# Shaping a minibinder for signal peptidase I

A surface that mixes charged side chains, aromatic rings and proline-rich loops poses an awkward chemical problem. A binder must cover the nonpolar patches while compensating any polar groups it strips of water. The site considered here, on signal peptidase I from Actinomycetes, presented that problem to an 88-residue minibinder.

Target sequence: MPHDDAPTAPHSAPTHADKPAAAAHAGEPLDAAAHVGRPVPDATVYVGKADLDAPGEQGWLLGHFRPPDDPRHSTDVEIKWGRHPKGDRRAQWVTGEERTALLILISGRFHVELPDRTVVLTEPGDYVVWGKGVDHSWLAEQESVVLTVRWPSVAGYKVPPPE

Starting binder: KKKVKFIIEFDEDFPPIHLEELKKEYKKGIFKTVIKYAKKMKKKDPSIIIDAQKIKEKVSKLPLSGSGSGSVEELEIELDEDEDEEEN

Here is the predicted structure of the unmutated complex.
């Protein structure tokens, strides 16, 4: 882009008593091939595969149990990836849960058992939300994958008042 | 002297604690809760002396091996009582 065509440009731009300049070279476009990004070197981004990350953590992907500098650390929410073989069911009902949960079907056919009914999730995206204190259980009628979001993310222990 | 037993109950549906950093954070939370209860007891009995450093040392020794198992761990704390000092 020569700068010598503007009406406000002075006629005698820089007076390089220079060698004759070569014609300005048209630069390459900024570049696509050179733009293969390097991984982000800090902890602001994590890219993972749930089936690789979850088994060692009992299905858990994200929550307060991750290191504080890990993008998967959160005290606001915890997320579980549950891969269940056909016929898998919880051995006992959950009671006394103080967290709110959303469970959404990713694949398969999955029952959420509640005190007064059973909700059967049959298509990807079918989901159920239950609030504090709702006792529940579950059964995988077929091999199923479910995502559970539970909040808040709190320590996995209680200390009752001493007697 | 007053002995107080605390029971730490671990959730069955929670990941195992692998990180020493997380164990430290759990111990901080347990310590705060124990102190909270000790302060409630002191309100009812002002002769109780709360030695926060001694309680912290006891909490620091918890193994925290029960996470993800539905087990319990015991923590016993001694709370001293301010006995009258006999003066001459």
């Amino acid at each position: 882009m020569p700068h010598d065509d503007a009406p406000t440009a002075p006629h005698s731009a820089p007076t390089h008593a220079d060698k004759p300049a070569a014609a300005a070279h048209a630069g390459e476009p900024l570049d696509a091939a050179a733009h293969v990004g390097r991984p982000v070197p800090d902890a602001t981004v994590y890219v993972g595969k749930a089936d690789l990350d979850a088994p060692g953590e009992q299905g858990w992907l994200l929550g307060h149990f991750r290191p504080p500098d890990d993008p998967r650390h959160s005290t606001d929410v915890e997320i579980k990836w549950g891969r269940h073989p056909k016929g898998d069911r919880r051995a006992q009902w959950v009671t006394g849960e103080e967290r709110t949960a959303l469970l959404i079907l990713i694949s398969g056919r999955f029952h959420v058992e509640l005190p007064d009914r059973t909700v059967v999730l049959t298509e990807p995206g079918d989901y159920v939300v239950w609030g504090k204190g709702v006792d529940h259980s579950w059964l995988a009628e077929q091999e199923s994958v479910v995502l559970t979001v539970r909040w808040p993310s709190v320590a996995g222990y209680k200390v009752p008042p001493p007697e | 002297k007053k002995k107080v037993k605390f029971i730490i109950e671990f959730d069955e549906d929670f990941p195992p604690i692998h990180l020493e950093e997380l164990k430290k954070e759990y111990k901080k939370g347990i310590f705060k809760t124990v102190i909270k209860y000790a302060k409630k007891m002191k309100k009812k009995d002002p002769s109780i002396i709360i030695d926060a450093q001694k309680i912290k040392e006891k909490v620091s020794k918890l193994p925290l091996s029960g996470s993800g198992s539905g087990s319990v761990e015991e923590l016993e704390i001694e709370l001293d009582e301010d006995e009258d000092e006999e003066e001459n």

All structures and binding changes below were predicted by computation, and none was observed experimentally. Each trial made one or more edits to the parent, the best binder up to that point.

## 1. F6I

If the binder carried F6I, it was predicted to bind far less strongly. In the parent, F6 on the first strand rested against target V159 and P162. The variant could not be placed reliably, so its contacts were unknown. A flat ring may cover this nonpolar stretch better than a smaller, branched side chain. F6 stayed.

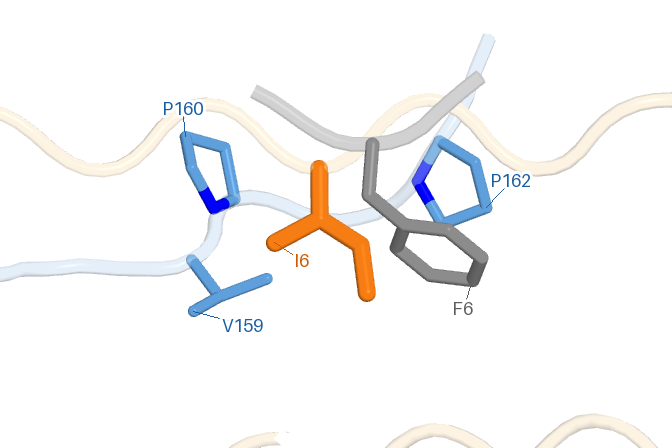
F6I overlaid on the parent's pose near target V159, P160 and P162, with the old side chain gray, the new one orange and target residues blue. Throughout, dashed lines are the polar contacts of just the one model drawn; only those that persist from model to model count as bonds in the text.

## 2. Y26F and I30V

Assuming the binder acquired Y26F and I30V, the modelled complex was much less stable. On the parent's first helix, Y26 hydrogen-bonded to target H64 and touched H64, A155 and Y157, while I30 met target Y157 through packing and a backbone hydrogen bond. The edits removed a hydroxyl and a methylene, respectively. No dependable pose emerged, and either loss could have mattered. Both edits were dropped.

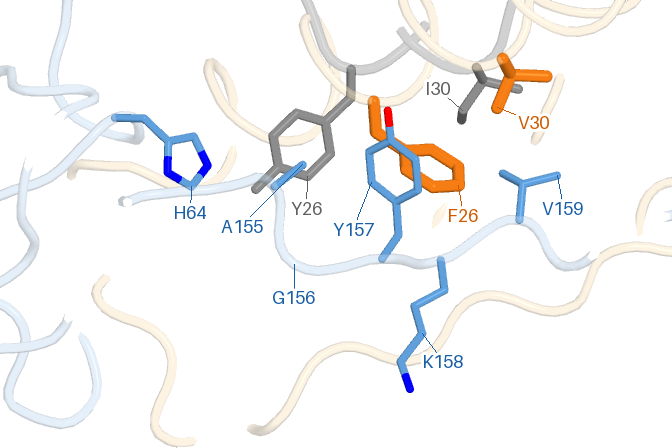
Y26F and I30V overlaid on the parent's pose, with target H64 and A155 through V159.

## 3. E81L

Predicted affinity improved after E81L. This binder loop position made no lasting target contact as either glutamate or leucine. Elsewhere, binder D13 lost its salt bridge to target R150, and binder Y26 stopped packing against target H64. The contacts did not explain the gain. This variant became the parent.

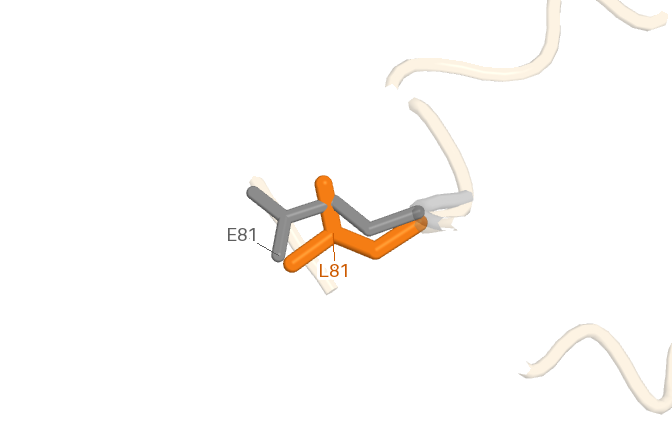
E81L, with the old binder overlaid on the new pose and no target residue near enough to draw.

## 4. I7V and P16A

With I7V and P16A applied, predicted binding was reduced. Binder strand position 7 only grazed target K158 through P160, before and after. In the binder's loop, P16 had nestled against target E57 and Q58, which alanine scarcely reached. Losing proline's surface and rigidity was a plausible cause, though I7V could have contributed. Neither edit was kept.

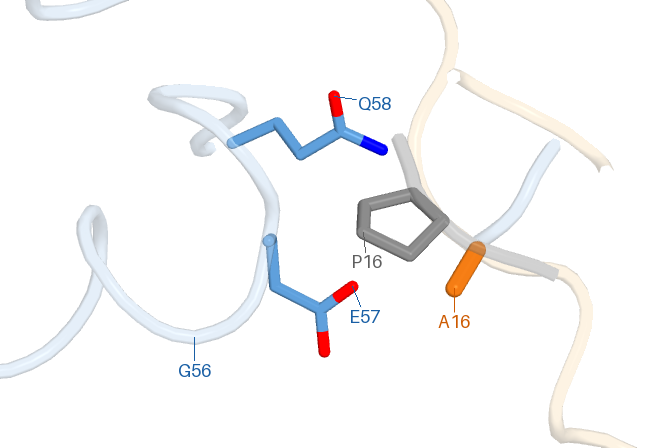
P16A beside target G56, E57 and Q58.

## 5. F14D and L22Q

If the binder received F14D and L22Q, it was expected to bind more strongly. Loop residue F14 had leaned on target H64 and G156. Aspartate kept the G156 contact and formed salt bridges with target R99 and R150, which probably outweighed repulsion from nearby target E78. Helix position 22 still touched target F65 as glutamine.

New hydrogen bonds also joined binder E12 to the target's A91 backbone, binder D13 to target W138, and binder Y37 to the target's V159 backbone. Both edits entered the parent, their separate contributions unresolved.

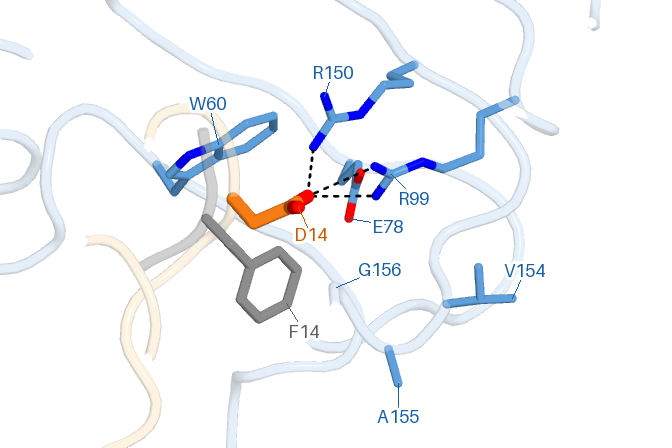
F14D among target W60, E78, R99, R150 and V154 through G156.

## 6. D13W and Y37S

Once the binder acquired D13W and Y37S, the computed complex was far less stable. Loop residue D13 had formed salt bridges with target K80 and R90 and a hydrogen bond with W138. Tryptophan lay against target W60, K80, H84 and W138, but could not pair charges.

On the helix, Y37 had covered target V159 through P162 and bonded to the V159 backbone, whereas serine only brushed P162. Either loss could have been costly, and the parent stood.

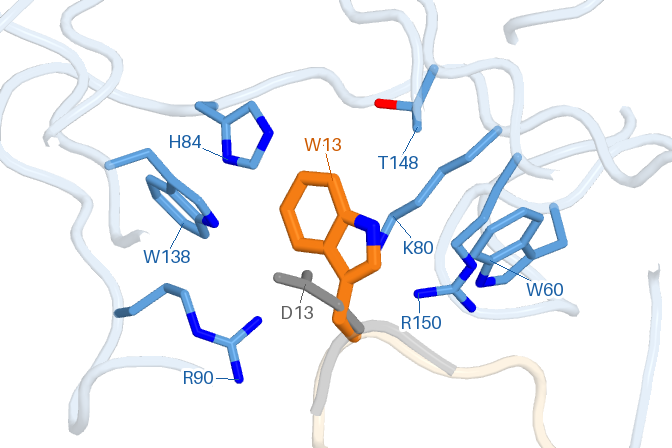
D13W among target W60, K80, H84, R90, W138, T148 and R150.

## 7. K40E, I48L and I77V

Affinity after K40E, I48L and I77V was predicted to improve. These binder positions, in the first helix, a loop and the second strand, had no persistent target contact before or after. Binder P15 did gain contact with target H64, so a subtle change in the fold may have helped, but no single edit could be credited. All three were carried forward.

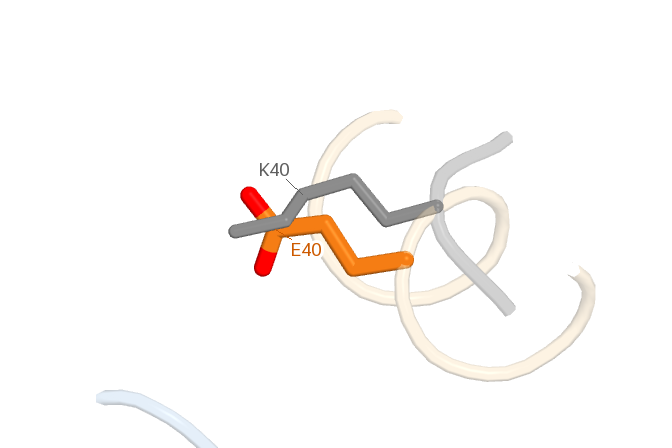
K40E, with no target residue near enough to draw.

## 8. E9L, E12Y and S67G

With E9L, E12Y and S67G in place, modelled binding fell sharply. Binder strand position 9 kept its backbone hydrogen bond to target K158 and its contact with P160. In the loop, Y12 retained contact with target R90 and added packing and a hydrogen bond at A91. Binder loop position 67 still made no steady contact.

However, binder I8, D13 and P15 lost packing against target V159, W138 and H64, respectively. Local gains may have come at the expense of the wider fit, and the edits were discarded.

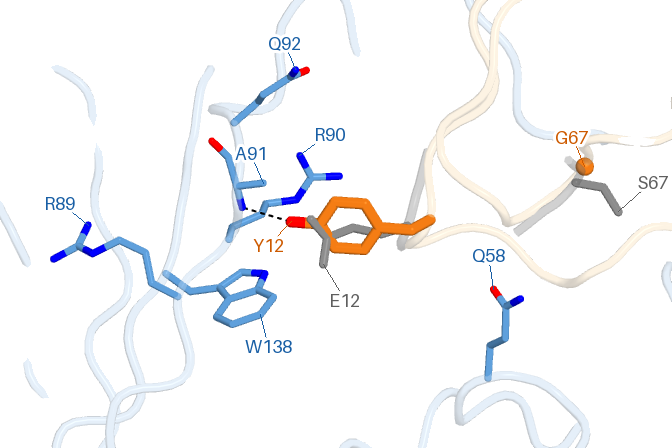
E12Y and S67G, with target Q58, R89 through Q92 and W138.

## 9. L19A

If the binder carried L19A, it was predicted to bind less strongly. Loop residue L19 had reached target P67, and alanine no longer did. Binder P15 also lost target H64, binder Y26 lost packing on target G156, and binder Q22 lost a hydrogen bond to the target's F65 backbone. Leucine's nonpolar bulk probably helped seat this region, and it was retained.

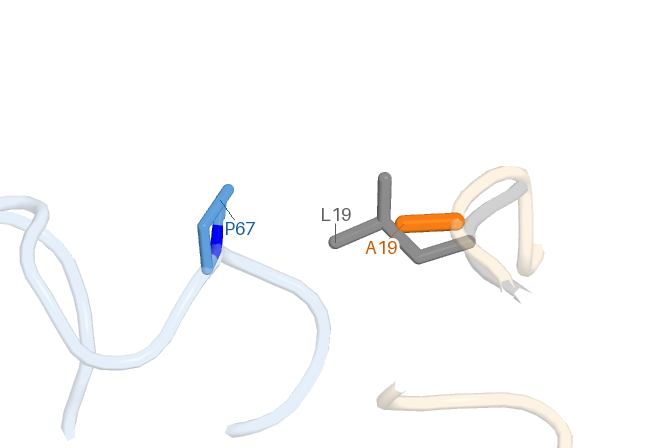
L19A beside target P67.

## 10. Q22E, Y37W and M41F

Assuming the binder took on Q22E, Y37W and M41F, all in the first helix, the predicted complex was less stable. Q22 had hydrogen-bonded to the target backbone at H64, F65 and R66, while glutamate engaged only H64. An amide can donate hydrogen bonds to backbone carbonyls, which a carboxylate cannot.

Binder W37 kept the hydrogen bond to target V159 but lost packing there. Binder F41 reached target P162 and E163, where methionine had hardly touched P162. That added surface evidently did not compensate, and none of the edits was adopted.

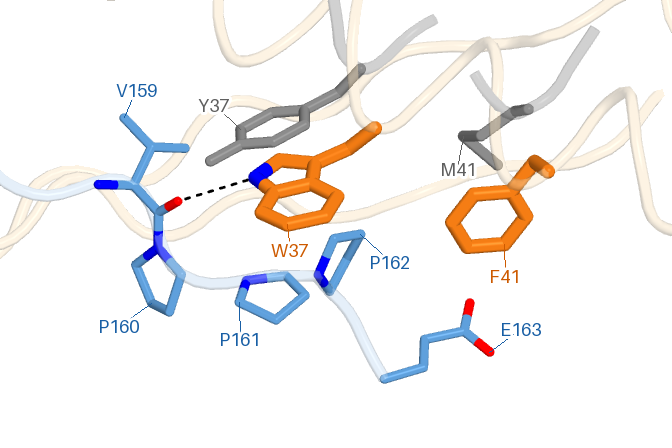
Y37W and M41F along target V159 through E163.

## 11. I8L and P15F

Computed affinity dropped steeply after I8L and P15F. In the parent, strand residue I8 touched target V159, and loop residue P15 sat against target W60, H64 and F65. The variant had no trustworthy pose. Phenylalanine may have crowded those rings or leucine may have unsettled the strand, but the two possibilities could not be separated. The parent was unchanged.

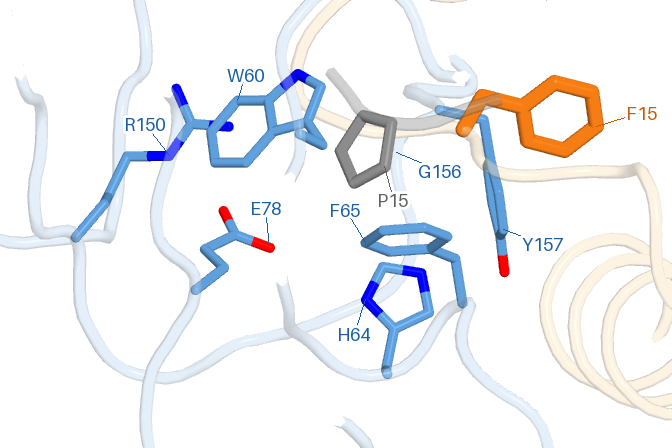
P15F overlaid on the parent's pose, among target W60, H64, F65, E78, R150, G156 and Y157.

## 12. E9Y, D14E and Q22Y

With E9Y, D14E and Q22Y applied, expected binding was greatly reduced. Binder Y9 kept the backbone bond to target K158 but lost P160. Binder E14 preserved the salt bridges to target R99 and R150, though its longer side chain lay near acidic target E97 as well as E78. Binder Y22 lost the hydrogen bond to the target's F65 backbone and gained one to H73. Keeping the charge pairs was not enough for this combination, which was set aside.

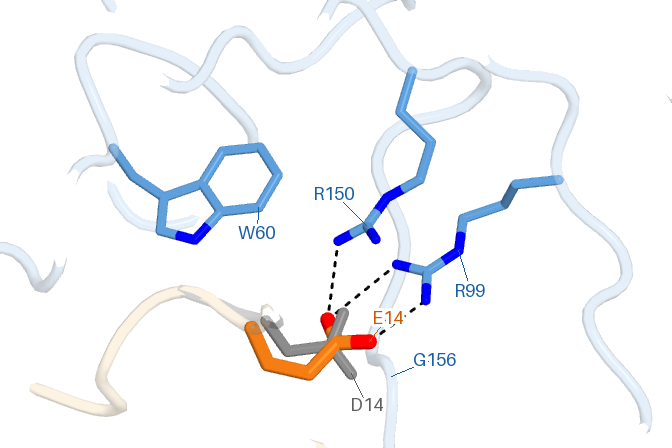
D14E with target W60, R99, R150 and G156.

## 13. E9T

If the binder had E9T alone, it was predicted to bind much less strongly. Threonine preserved the backbone bond to target K158 but lost P160, while binder I8 slipped from target V159 and binder P15 from target H64.

Leucine had kept P160 in another poorly performing variant, so that contact may not be the whole explanation. Every replacement removed glutamate's negative charge, which might matter near target K158, although no salt bridge appeared there. E9 stayed.

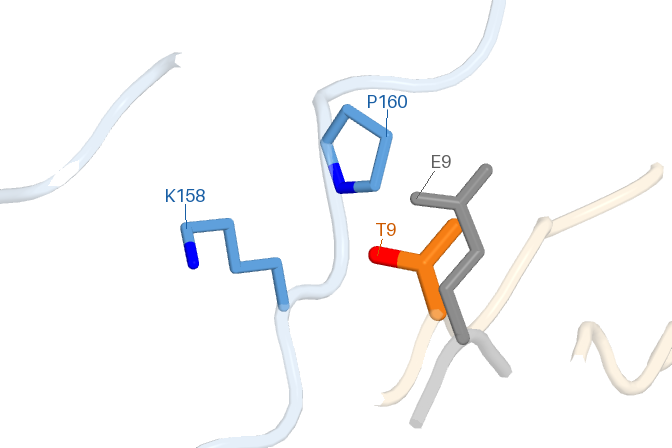
E9T beside target K158 and P160.

## 14. D14T, P15V and Y37F

Assuming the binder acquired D14T, P15V and Y37F, the modelled complex was less stable. Binder T14 gave up the salt bridges to target R99 and R150. Binder V15 kept target W60 and F65 but traded H64 for E78. Binder F37 still covered target V159 through P162, without a hydroxyl to bond to the V159 backbone. A new salt bridge from binder E12 to target R90 apparently could not offset these losses, and the edits were dropped.

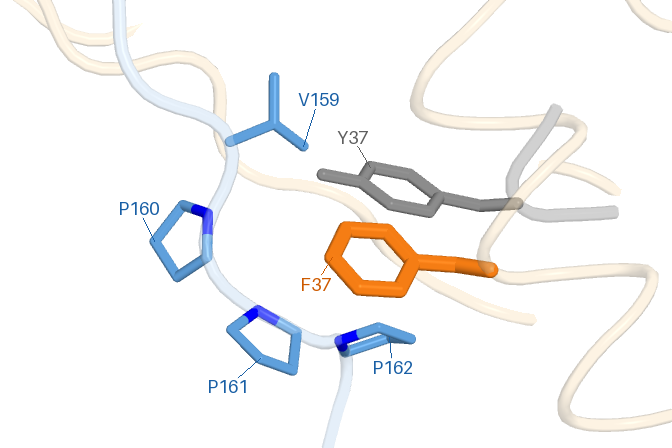
Y37F along target V159 through P162.

## 15. E9L, T33W and Y37W

Predicted affinity after E9L, T33W and Y37W was much reduced. Binder L9 kept its contacts and added packing against target K158. On the helix, W33 still touched target V159 and now bonded to its backbone, while W37 lost that bond and retained only P162. Two bulky rings a turn apart may have competed for room, though the loss of binder E9 was also suspect. The parent remained.

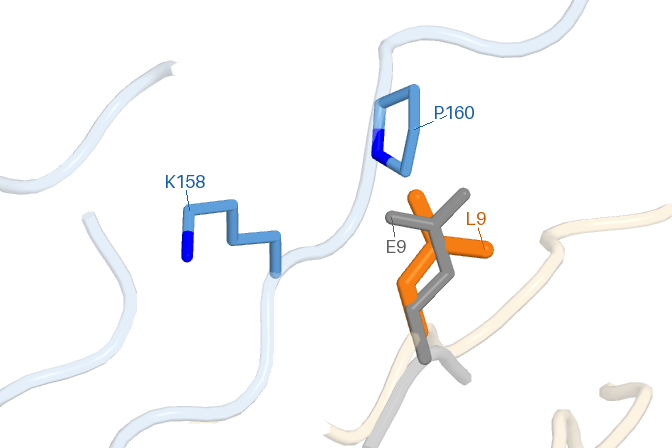
E9L beside target K158 and P160.

## 16. D14M

With D14M applied, computed binding weakened greatly. Methionine still touched target G156 but could not form salt bridges with R99 and R150. Binder D13 and P15 also lost packing against target W138 and H64. This isolated edit suggested that pairing with the arginines was worth more than relieving repulsion from target E78. D14 was kept.

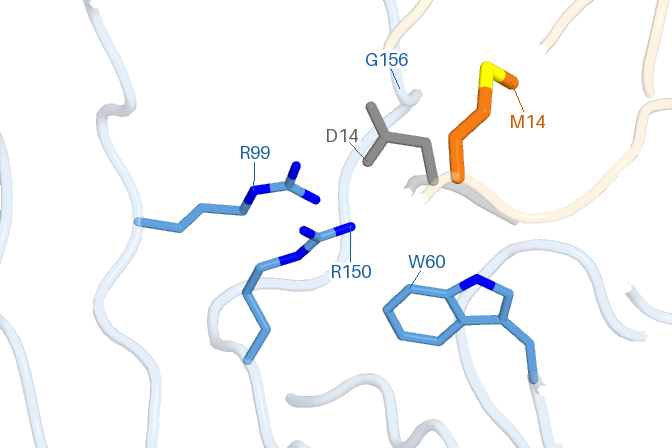
D14M with target W60, R99, R150 and G156.

## 17. D13Y

If the binder carried D13Y, it was expected to bind less strongly. Tyrosine lay against target R90 and W138 and hydrogen-bonded to W60 and A91, but the salt bridges to K80 and R90 and the hydrogen bond to W138 disappeared. As with tryptophan, aromatic surface seemed a poor substitute for a carboxylate among these basic residues. The edit was not retained.

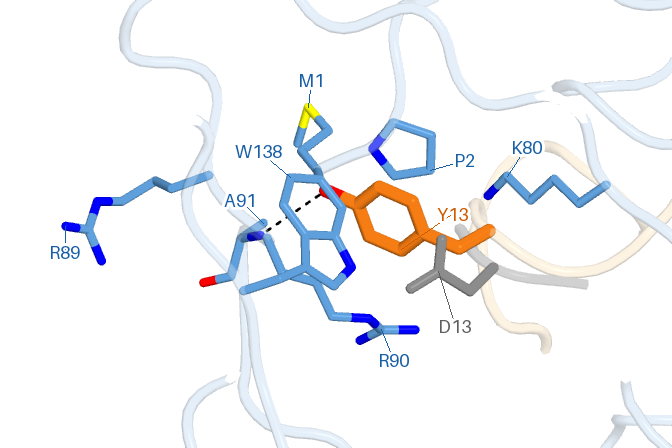
D13Y with target M1, P2, K80, R89 through A91 and W138.

## What the target wants from a binder

The best design came from trial 7 and carried F14D, L22Q, K40E, I48L, I77V and E81L. It was predicted to bind far better than the starting binder, with a confidently modelled interface.

Final binder: KKKVKFIIEFDEDDPPIHLEEQKKEYKKGIFKTVIKYAKEMKKKDPSLIIDAQKIKEKVSKLPLSGSGSGSVEELEVELDLDEDEEEN

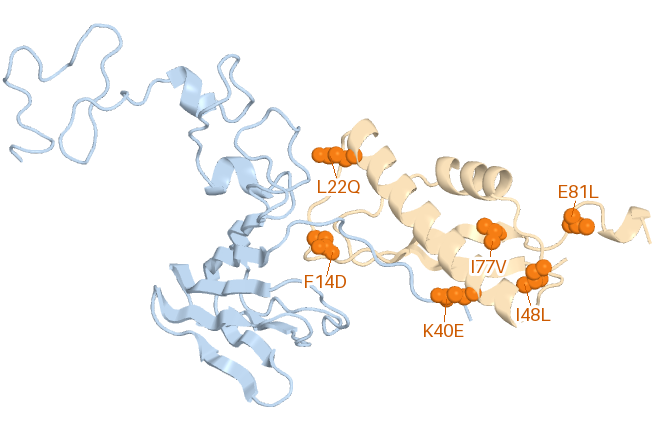
The whole final complex, with the target pale blue, the binder pale orange and side chains that differ from the start shown as orange spheres.

The predictions favored short acidic side chains at binder positions 13 and 14, with D13 facing target K80 and R90, and D14 facing target R99 and R150. Along the target's V159 to P162 stretch, they favored the ring of binder F6 and the glutamate of binder E9, whose backbone paired with target K158. Near target P67, they favored the reach of binder L19.

Evidence from combined edits was less certain. It supported binder prolines at 15 and 16, an amide at 22 for the target's H64 to R66 backbone, I30 against target Y157, and tyrosines at 26 and 37 that both packed and hydrogen-bonded.

The predictions argued against neutralizing binder positions 9, 13 or 14, trimming F6 or L19, and adding aromatic bulk at the cost of polar partners. They also favored some edits outside the interface, for reasons the contacts left unexplained.